User: One leucine on a strand of this target is touched by all three binding loops of the nanobody. The target is a RelE/ParE family toxin from a type II toxin-antitoxin system of Devosia sp.

Target sequence: MRLVWADEAKTDRFELIGFVETQSLINAIELDDRLDEAAERLLSFPHSGRLGRVHGTRELVIADAPYILVYAVEEREVVILRVIHGAQDWPPRDLT

Starting nanobody: EVQLVESGGGLVQAGGSLRLSCVASGIIVSERFLAWYRQPPGNERDWVATIFRETIHYADSVKGRFTVSRDNAKNTLYLQMNSLEPEDTATYYCWDLRKNIWGQGTLVTVSS

Predicted complex (target, then binder):
């Protein structure tokens, strides 16, 4: 079982960490470590996240943070598809 | 720039069949988490099916009647719809989860 971050999930992660960094470098480092640790735990416990709002995905809520990993479990890999804020609409409703 | 373009909708009698196409540009269909959704007139958008890797999921209401497939050479996602019922009348959309991009939709009308 291997961990894969989709490009859009990497971008999501980069942008949210960059936002937090503008407020506190220490908090940004800690959040990034928590994201990494949470994703790695999915290799041992791939079904620990709740069933996702998008069918075929799961959602893992990050401890003590308003962020969610949207992921899929495949035969030999866990794929992190997106990192979203818990307050945002998912899937987004607007067609644009 | 990423675009998804649906086609193949139309008017069909109950019991009939249609195949919808979703032609993608700016993404590679075989690599993506893709979905079909539909919006019945006057209602919210409902999930129909998802495909990622070798895994396909269907809504209970369409299972056994609808089949999702891909043609990687044409970069196209398909929805084969058989045994159509009036309740299948809707605008059908394809969606790419990673980019959060929807197509413009294609209308399917099933007459009784």
């Amino acid at each position: 079982m291997r961990l894969v971050w989709a490009d859009e999930a990497k971008t999501d992660r980069f942008e949210l960490i960059g936002f937090v960094e503008t407020q506190s470098l220490i908090n940004a480092i800690e959040l990034d470590d928590r994201l990494d640790e949470a994703a790695e735990r999915l290799l041992s416990f791939p079904h620990s996240g709740r069933l996702g709002r998008v069918h075929g995905t799961r959602e893992l809520v990050i401890a003590d943070a308003p962020y969610i990993l949207v992921y899929a479990v495949e035969e030999r890999e866990v794929v992190i598809l997106r990192v979203i804020h818990g307050a945002q609409d998912w899937p987004p409703r607007d067609l644009t | 720039e990423v675009q998804l373009v649906e086609s193949g909708g139309g008017l069909v009698q109950a019991g009939g069949s249609l195949r919808l196409s979703c032609v993608a540009s700016g993404i590679i269909v075989s690599e993506r988490f893709l979905a079909w959704y539909r919006q019945p007139p006057g209602n919210e958008r409902d999930w129909v099916a998802t495909i990622f890797r070798e895994t396909i999921h269907y809504a209970d209401s369409v299972k056994g009647r609808f089949t999702v497939s891909r043609d990687n050479a044409k970069n196209t996602l398909y929805l084969q719809m058989n045994s159509l019922e009036p309740e299948d009348t809707a605008t059908y959309y394809c969606w790419d989860l990673r980019k959060n991009i929807w197509g413009q939709g294609t209308l399917v009308t099933v007459s009784s």

What surrounds that leucine?

Advisor: The target's Leu81 shares a nonpolar patch with Val54, Ala72 and Val79, bordered by the acidic Glu8, Glu74 and Glu77. Numbering runs sequentially along each chain, without an antibody scheme. Every structure and change in binding described here is computed, and none is measured.

User: What happens when the binder's Arg32, in CDR1, changes to Ile?

Advisor: The candidate ranks worse than the start. Arg32 forms a salt bridge with Glu8 on a target helix, while isoleucine finds no lasting partner, although the binder's Leu97 gains contact with the target's Arg82. A greasy side chain may be poorly suited to this acidic edge.

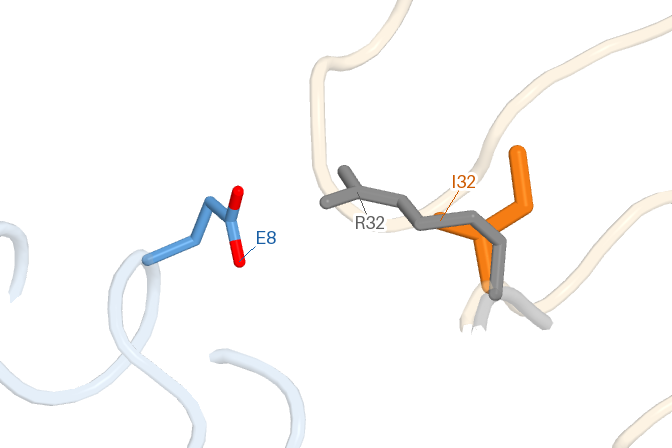
Arg32 to Ile near the target's Glu8, with the old side chain gray, the new one orange and target residues blue. In every panel, a dashed line is a polar contact in that particular model; some don't hold up in repeat predictions, and the text doesn't count them.

User: And the binder's Arg53 to Asn, in CDR2?

Advisor: The predicted effect is negative. Arginine lies against the target's Glu74 and pairs with Glu77. The shorter, neutral asparagine hydrogen-bonds to Glu74, but the salt bridge goes, as does the bond from the binder's Thr55 to Glu74.

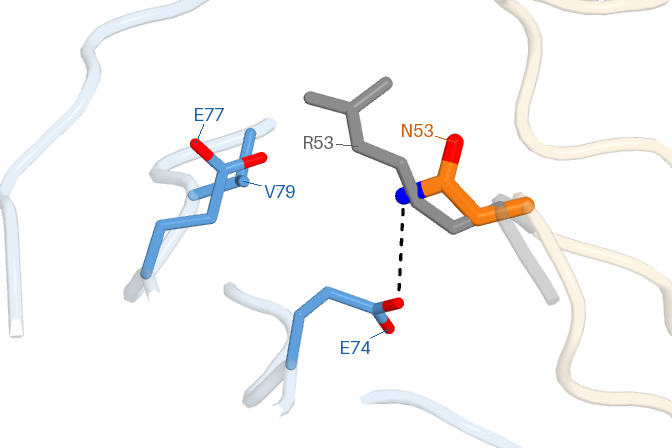
Arg53 to Asn beside the target's Glu74, Glu77 and Val79.

User: What about Phe33 to Tyr in the binder's CDR1?

Advisor: This substitution is predicted to be very harmful. Phe33 nestles against the target's Val54, Gly56, Thr57 and Leu81, and with tyrosine there is no reliable model of the complex. The added hydroxyl may lack room or a polar partner.

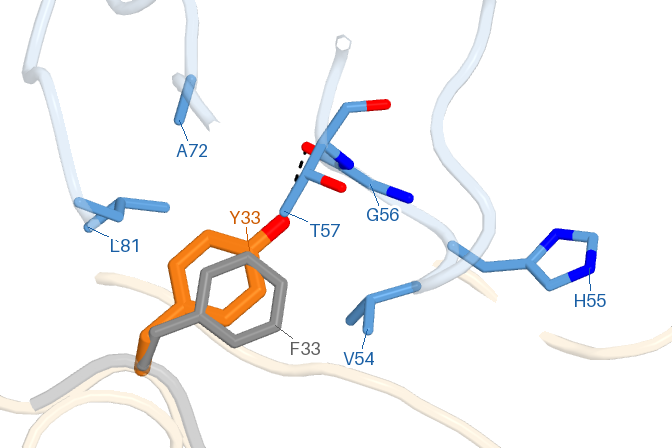
Phe33 to Tyr among the target's Val54, Gly56, Thr57 and Leu81.

User: How does the binder's Arg32 to His fare?

Advisor: It ranks better and becomes the running best. Like isoleucine, histidine gives up the salt bridge to the target's Glu8 and makes no persistent contact, so that bridge appears dispensable. The contacts do not explain why the two replacements fare differently.

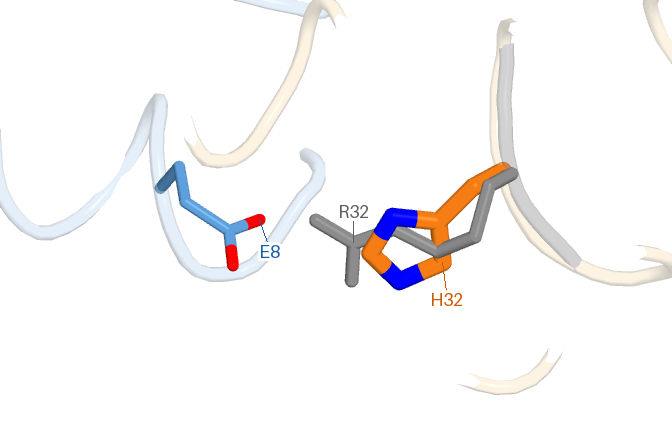
Arg32 to His near the target's Glu8.

User: With His32 in place, what does the binder's Arg53 to Lys do?

Advisor: It is predicted to be harmless, ranking about level with the running best, so Arg53 stays. Lysine preserves both the packing against the target's Glu74 and the salt bridge to Glu77. Either long, positive side chain seems to serve.

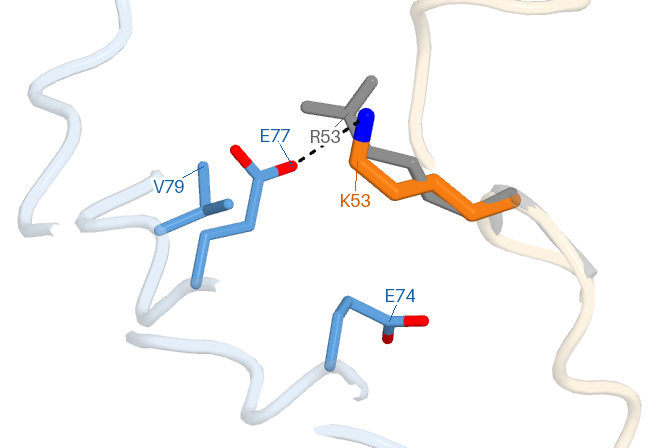
Arg53 to Lys beside the target's Glu74, Glu77 and Val79.

User: And Thr50 to Leu in the binder's CDR2?

Advisor: That candidate is far inferior by the score. Thr50 hydrogen-bonds to the backbone of the target's His55, in a loop, whereas the leucine version cannot be placed with confidence. Leucine is bulkier and has no hydroxyl, and either difference could matter.

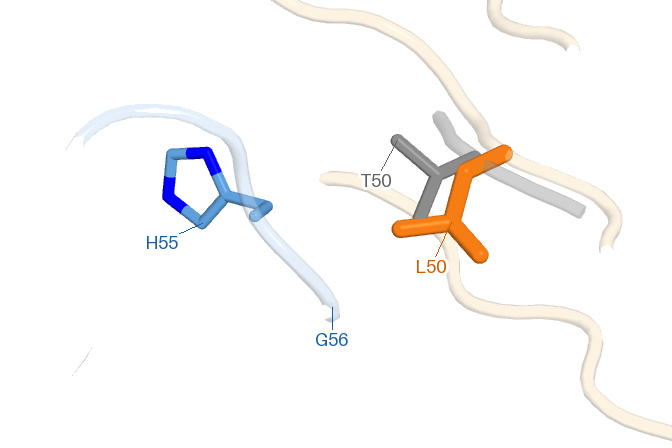
Thr50 to Leu next to the target's His55 and Gly56.

User: What if the binder's Phe52, also in CDR2, becomes Leu?

Advisor: The substitution is predicted to destabilize the complex severely. Phe52 spreads across Ala72, Glu74, Val79 and Leu81 on the target's strands, and leucine leaves the binding arrangement uncertain. A smaller, branched side chain probably cannot cover that surface as a flat ring does.

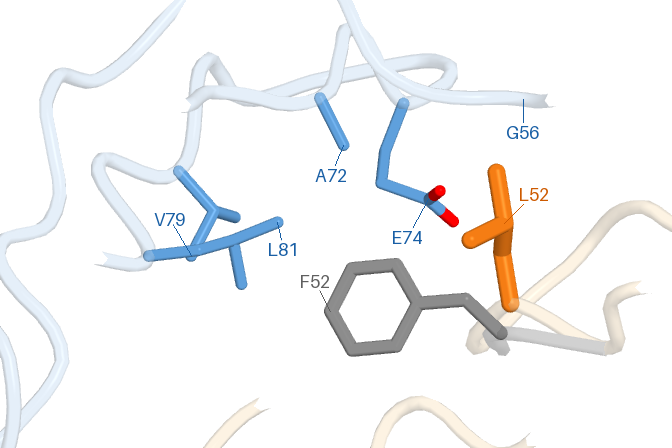
Phe52 to Leu over the target's Ala72, Glu74, Val79 and Leu81.

User: How about Leu97 to Pro in the binder's CDR3?

Advisor: It ranks far worse. In the running best, Leu97 rests against the target's Val54, Leu81 and Trp90, and its backbone hydrogen-bonds to Arg82. No dependable complex emerges with proline, which may both shorten the nonpolar reach and distort the loop.

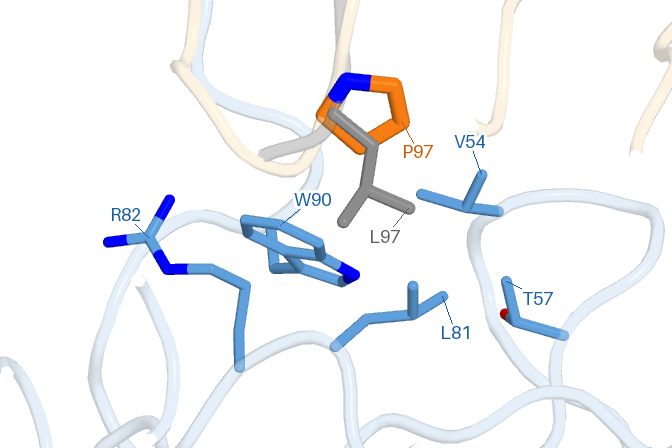
Leu97 to Pro among the target's Val54, Leu81, Arg82 and Trp90.

User: What does the binder's Arg53 to Asn do now that His32 is present?

Advisor: The predicted effect is again negative. Where arginine packs against the target's Glu74 and bridges to Glu77, asparagine now only grazes them. Together with the lysine result, this suggests that reach and positive charge matter here.

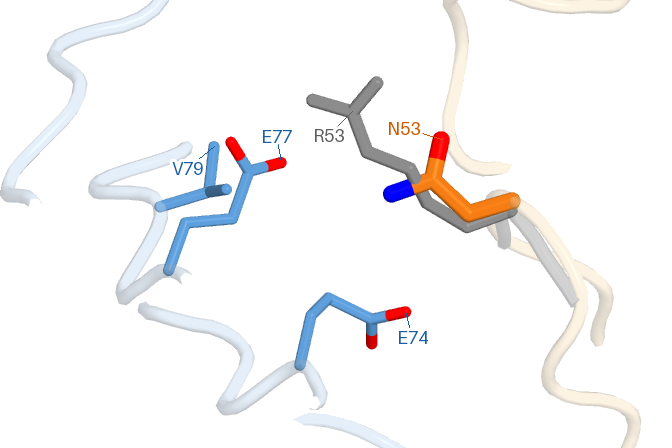
Arg53 to Asn near the target's Glu74, Glu77 and Val79.

User: And the binder's Phe33 to Tyr alongside His32?

Advisor: Once more it ranks far worse. Phenylalanine's fit against the target's Val54, Gly56, Thr57 and Leu81 gives way to an unreliable model. The hydroxyl seems unwelcome whichever residue precedes it, arginine or histidine.

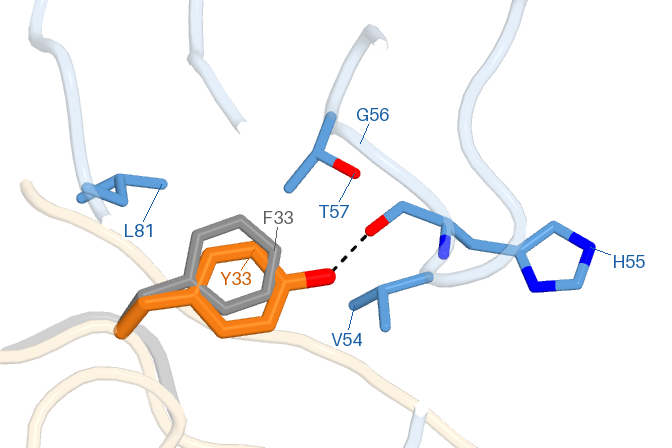
Phe33 to Tyr facing the target's Val54, Gly56, Thr57 and Leu81.

User: What comes of Thr55 to Val in the binder's CDR2?

Advisor: Valine is inferior by the score. It resembles threonine in shape but lacks the hydroxyl that bonds to the target's Glu74, and it keeps no regular contact. The binder's Tyr93 picks up packing against the target's Leu95, apparently without compensating.

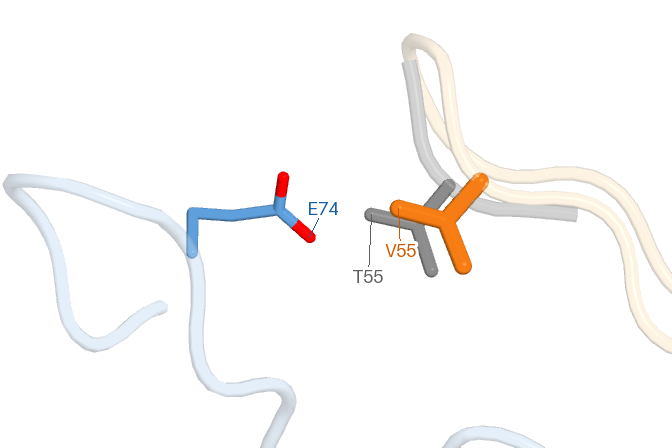
Thr55 to Val beside the target's Glu74.

User: How does the binder's Phe52 to Met compare?

Advisor: The predicted effect is strongly negative. The ring's contacts with the target's Ala72, Glu74, Val79 and Leu81 have no trustworthy counterpart in the methionine model. Since leucine fares similarly, being hydrophobic seems insufficient, and a broad, rigid face is probably what counts.

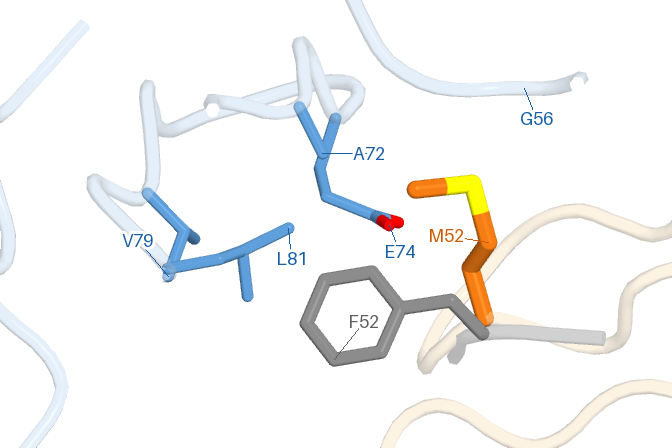
Phe52 to Met over the target's Ala72, Glu74, Val79 and Leu81.

User: And the binder's Thr55 to Arg?

Advisor: This candidate ranks worse. Arginine replaces the hydrogen bond to the target's Glu74 with a salt bridge, and the binder's Tyr93 again meets the target's Leu95. Opposite charges do not guarantee a gain. With valine also behind, the position may prefer a side chain that is both short and polar.

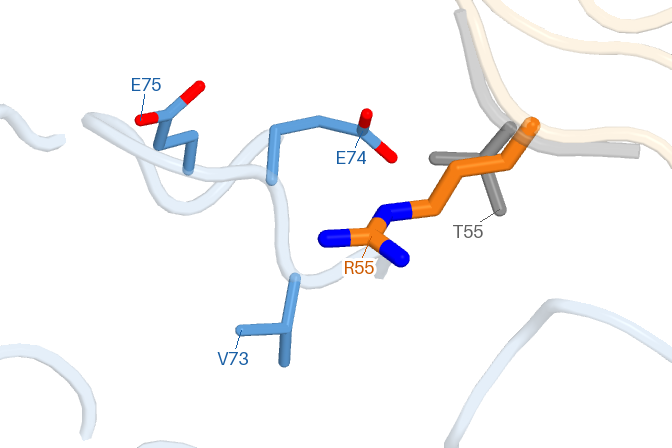
Thr55 to Arg near the target's Val73, Glu74 and Glu75.

User: What about His57 to Asn in the binder's CDR2?

Advisor: It is predicted to be helpful, and Asn57 joins His32 in the running best. Histidine leans on the target's Gly56, while asparagine only brushes it. With no new contact to credit, one possibility is that a smaller residue sits more easily against this target loop.

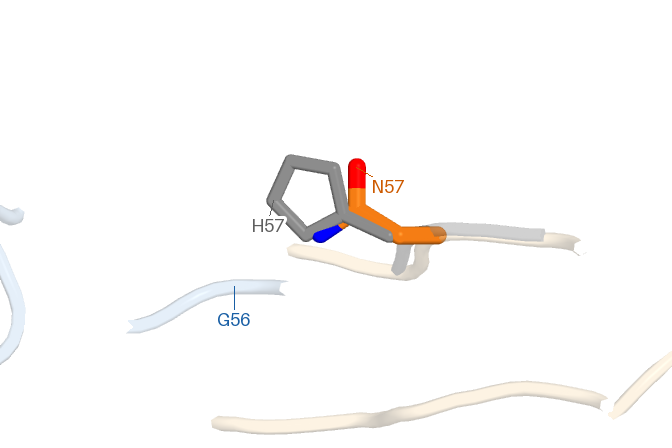
His57 to Asn next to the target's Gly56.

User: What if the binder's Asn57 then changes to Tyr?

Advisor: The candidate ranks far worse, so Asn57 stays. Tyrosine turns the light touch on the target's Gly56 back into packing. Asparagine outranks both ring-bearing residues, which suggests that bulk is a burden here even when it adds contact.

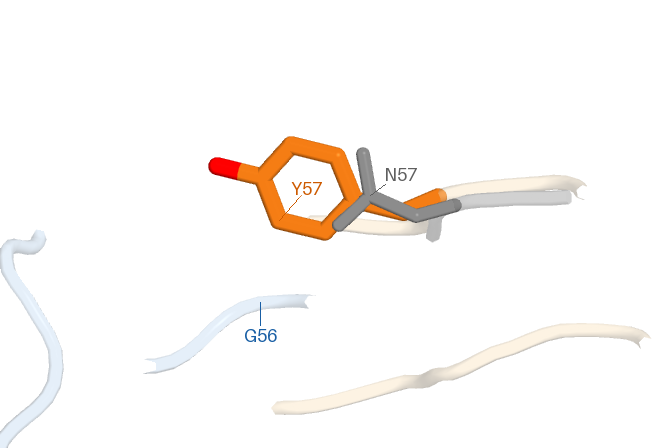
Asn57 to Tyr next to the target's Gly56.

User: How does the binder's Thr50 to Gln do?

Advisor: It is predicted to destabilize the complex. Glutamine lies against the target's His55 but loses threonine's hydrogen bond to that backbone, and a new salt bridge from the binder's Arg45 to the target's Asp94 does not make up the difference. Like leucine, it may be too large for a spot suited to a short hydroxyl side chain.

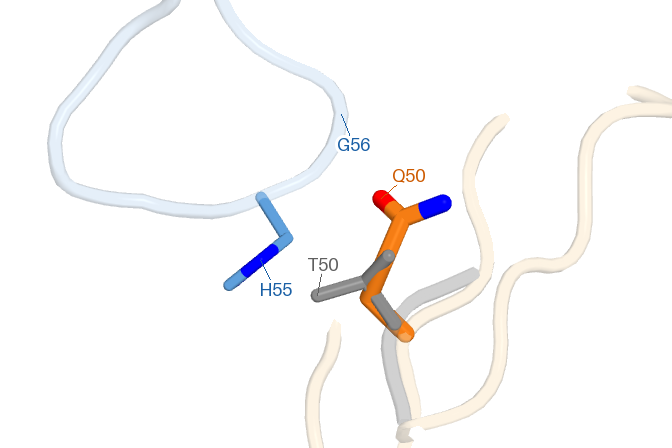
Thr50 to Gln next to the target's His55 and Gly56.

User: And Asn100 to Trp in the binder's CDR3?

Advisor: Tryptophan is inferior by the score. Asparagine touches the target's Pro92, and the larger ring extends that to Arg82 and Trp90. Meanwhile, the binder's Trp95 loses its contact with Trp90, so the newcomer may be disrupting existing packing.

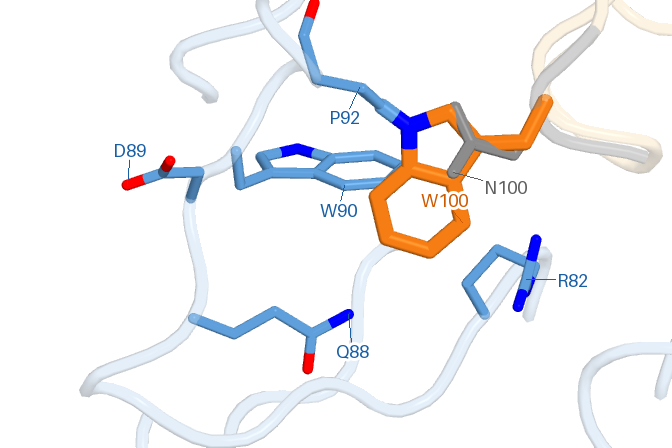
Asn100 to Trp among the target's Arg82, Trp90 and Pro92.

User: What does Lys99 to Tyr do in the binder's CDR3?

Advisor: It is predicted to do considerable harm. Lysine lies along the target's Glu8 and forms a salt bridge with it, whereas tyrosine hardly reaches it. The binder's Leu97 also loses the target's Val54, and its Arg98 loses Ala6 and Leu81, suggesting that Lys99 helps seat the whole loop.

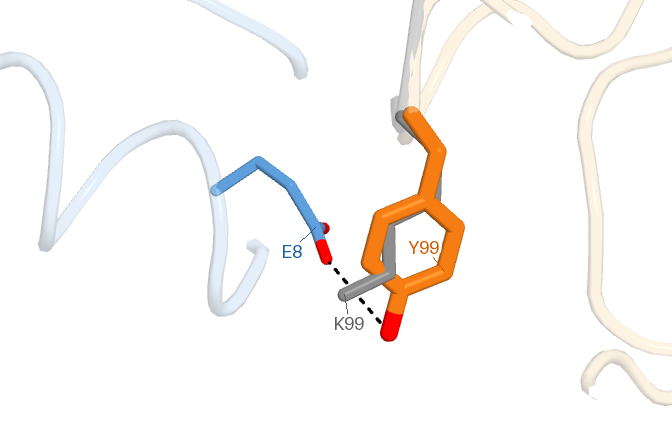
Lys99 to Tyr beside the target's Glu8.

User: And Arg98 to Gln, in the same binder loop?

Advisor: This candidate is superior by the score and becomes the running best. Glutamine swaps the salt bridge to the target's Glu8 for a hydrogen bond and lets go of Ala6, while keeping the packing against Glu8 and Leu81 and the backbone bond to Arg82. Because the binder's Lys99 already pairs with Glu8, a second positive charge may be unnecessary.

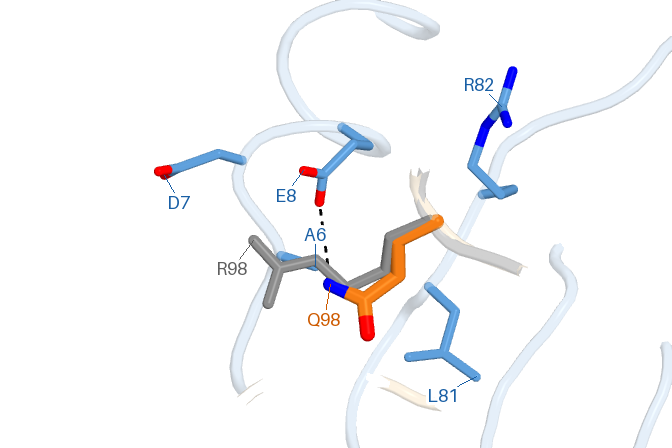
Arg98 to Gln among the target's Ala6, Glu8, Leu81 and Arg82.

User: Which design is best overall?

Advisor: The one carrying Arg32 to His, His57 to Asn and Arg98 to Gln. It ranks far better than the start, and its interface is predicted with confidence.

Final sequence: EVQLVESGGGLVQAGGSLRLSCVASGIIVSEHFLAWYRQPPGNERDWVATIFRETINYADSVKGRFTVSRDNAKNTLYLQMNSLEPEDTATYYCWDLQKNIWGQGTLVTVSS

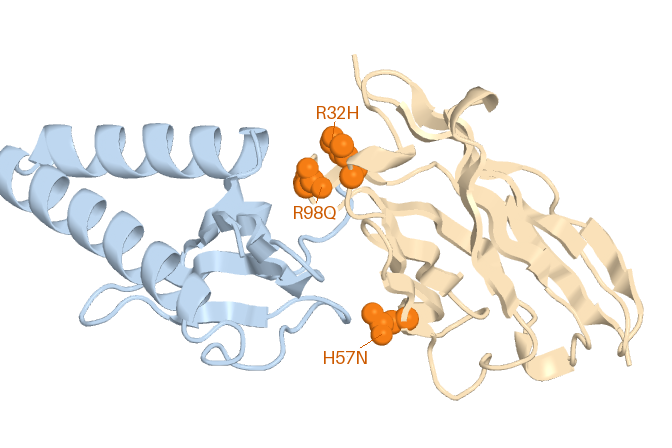
The whole final complex, with the target pale blue, the binder pale orange and the side chains that differ from the start as orange spheres.

User: What does this target want from a binder?

Advisor: The predictions favor a closely fitted nonpolar center, with the binder's Phe33, Phe52 and Leu97 gathered around the target's Leu81. The binder's Trp47 against the target's His55, and Trp95 against Val54 and Pro91, add packing, though neither is varied here.

Around that center, they favor short hydroxyl side chains at binder positions 50 and 55, bonding to the target's His55 backbone and Glu74, and arginine or lysine at 53 to reach Glu77. Near the target's Glu8, the preferred binder combination is a charged Lys99 with a neutral, polar Gln98 and histidine at 32. Asparagine suits binder positions 57 and 100.

On the binder, the predictions argue against adding a hydroxyl at 33, removing the ring at 52, placing proline at 97, enlarging 50, or putting large aromatics at 57, 99 or 100. An extra contact or salt bridge is no assurance of better predicted binding, and fit appears to matter more.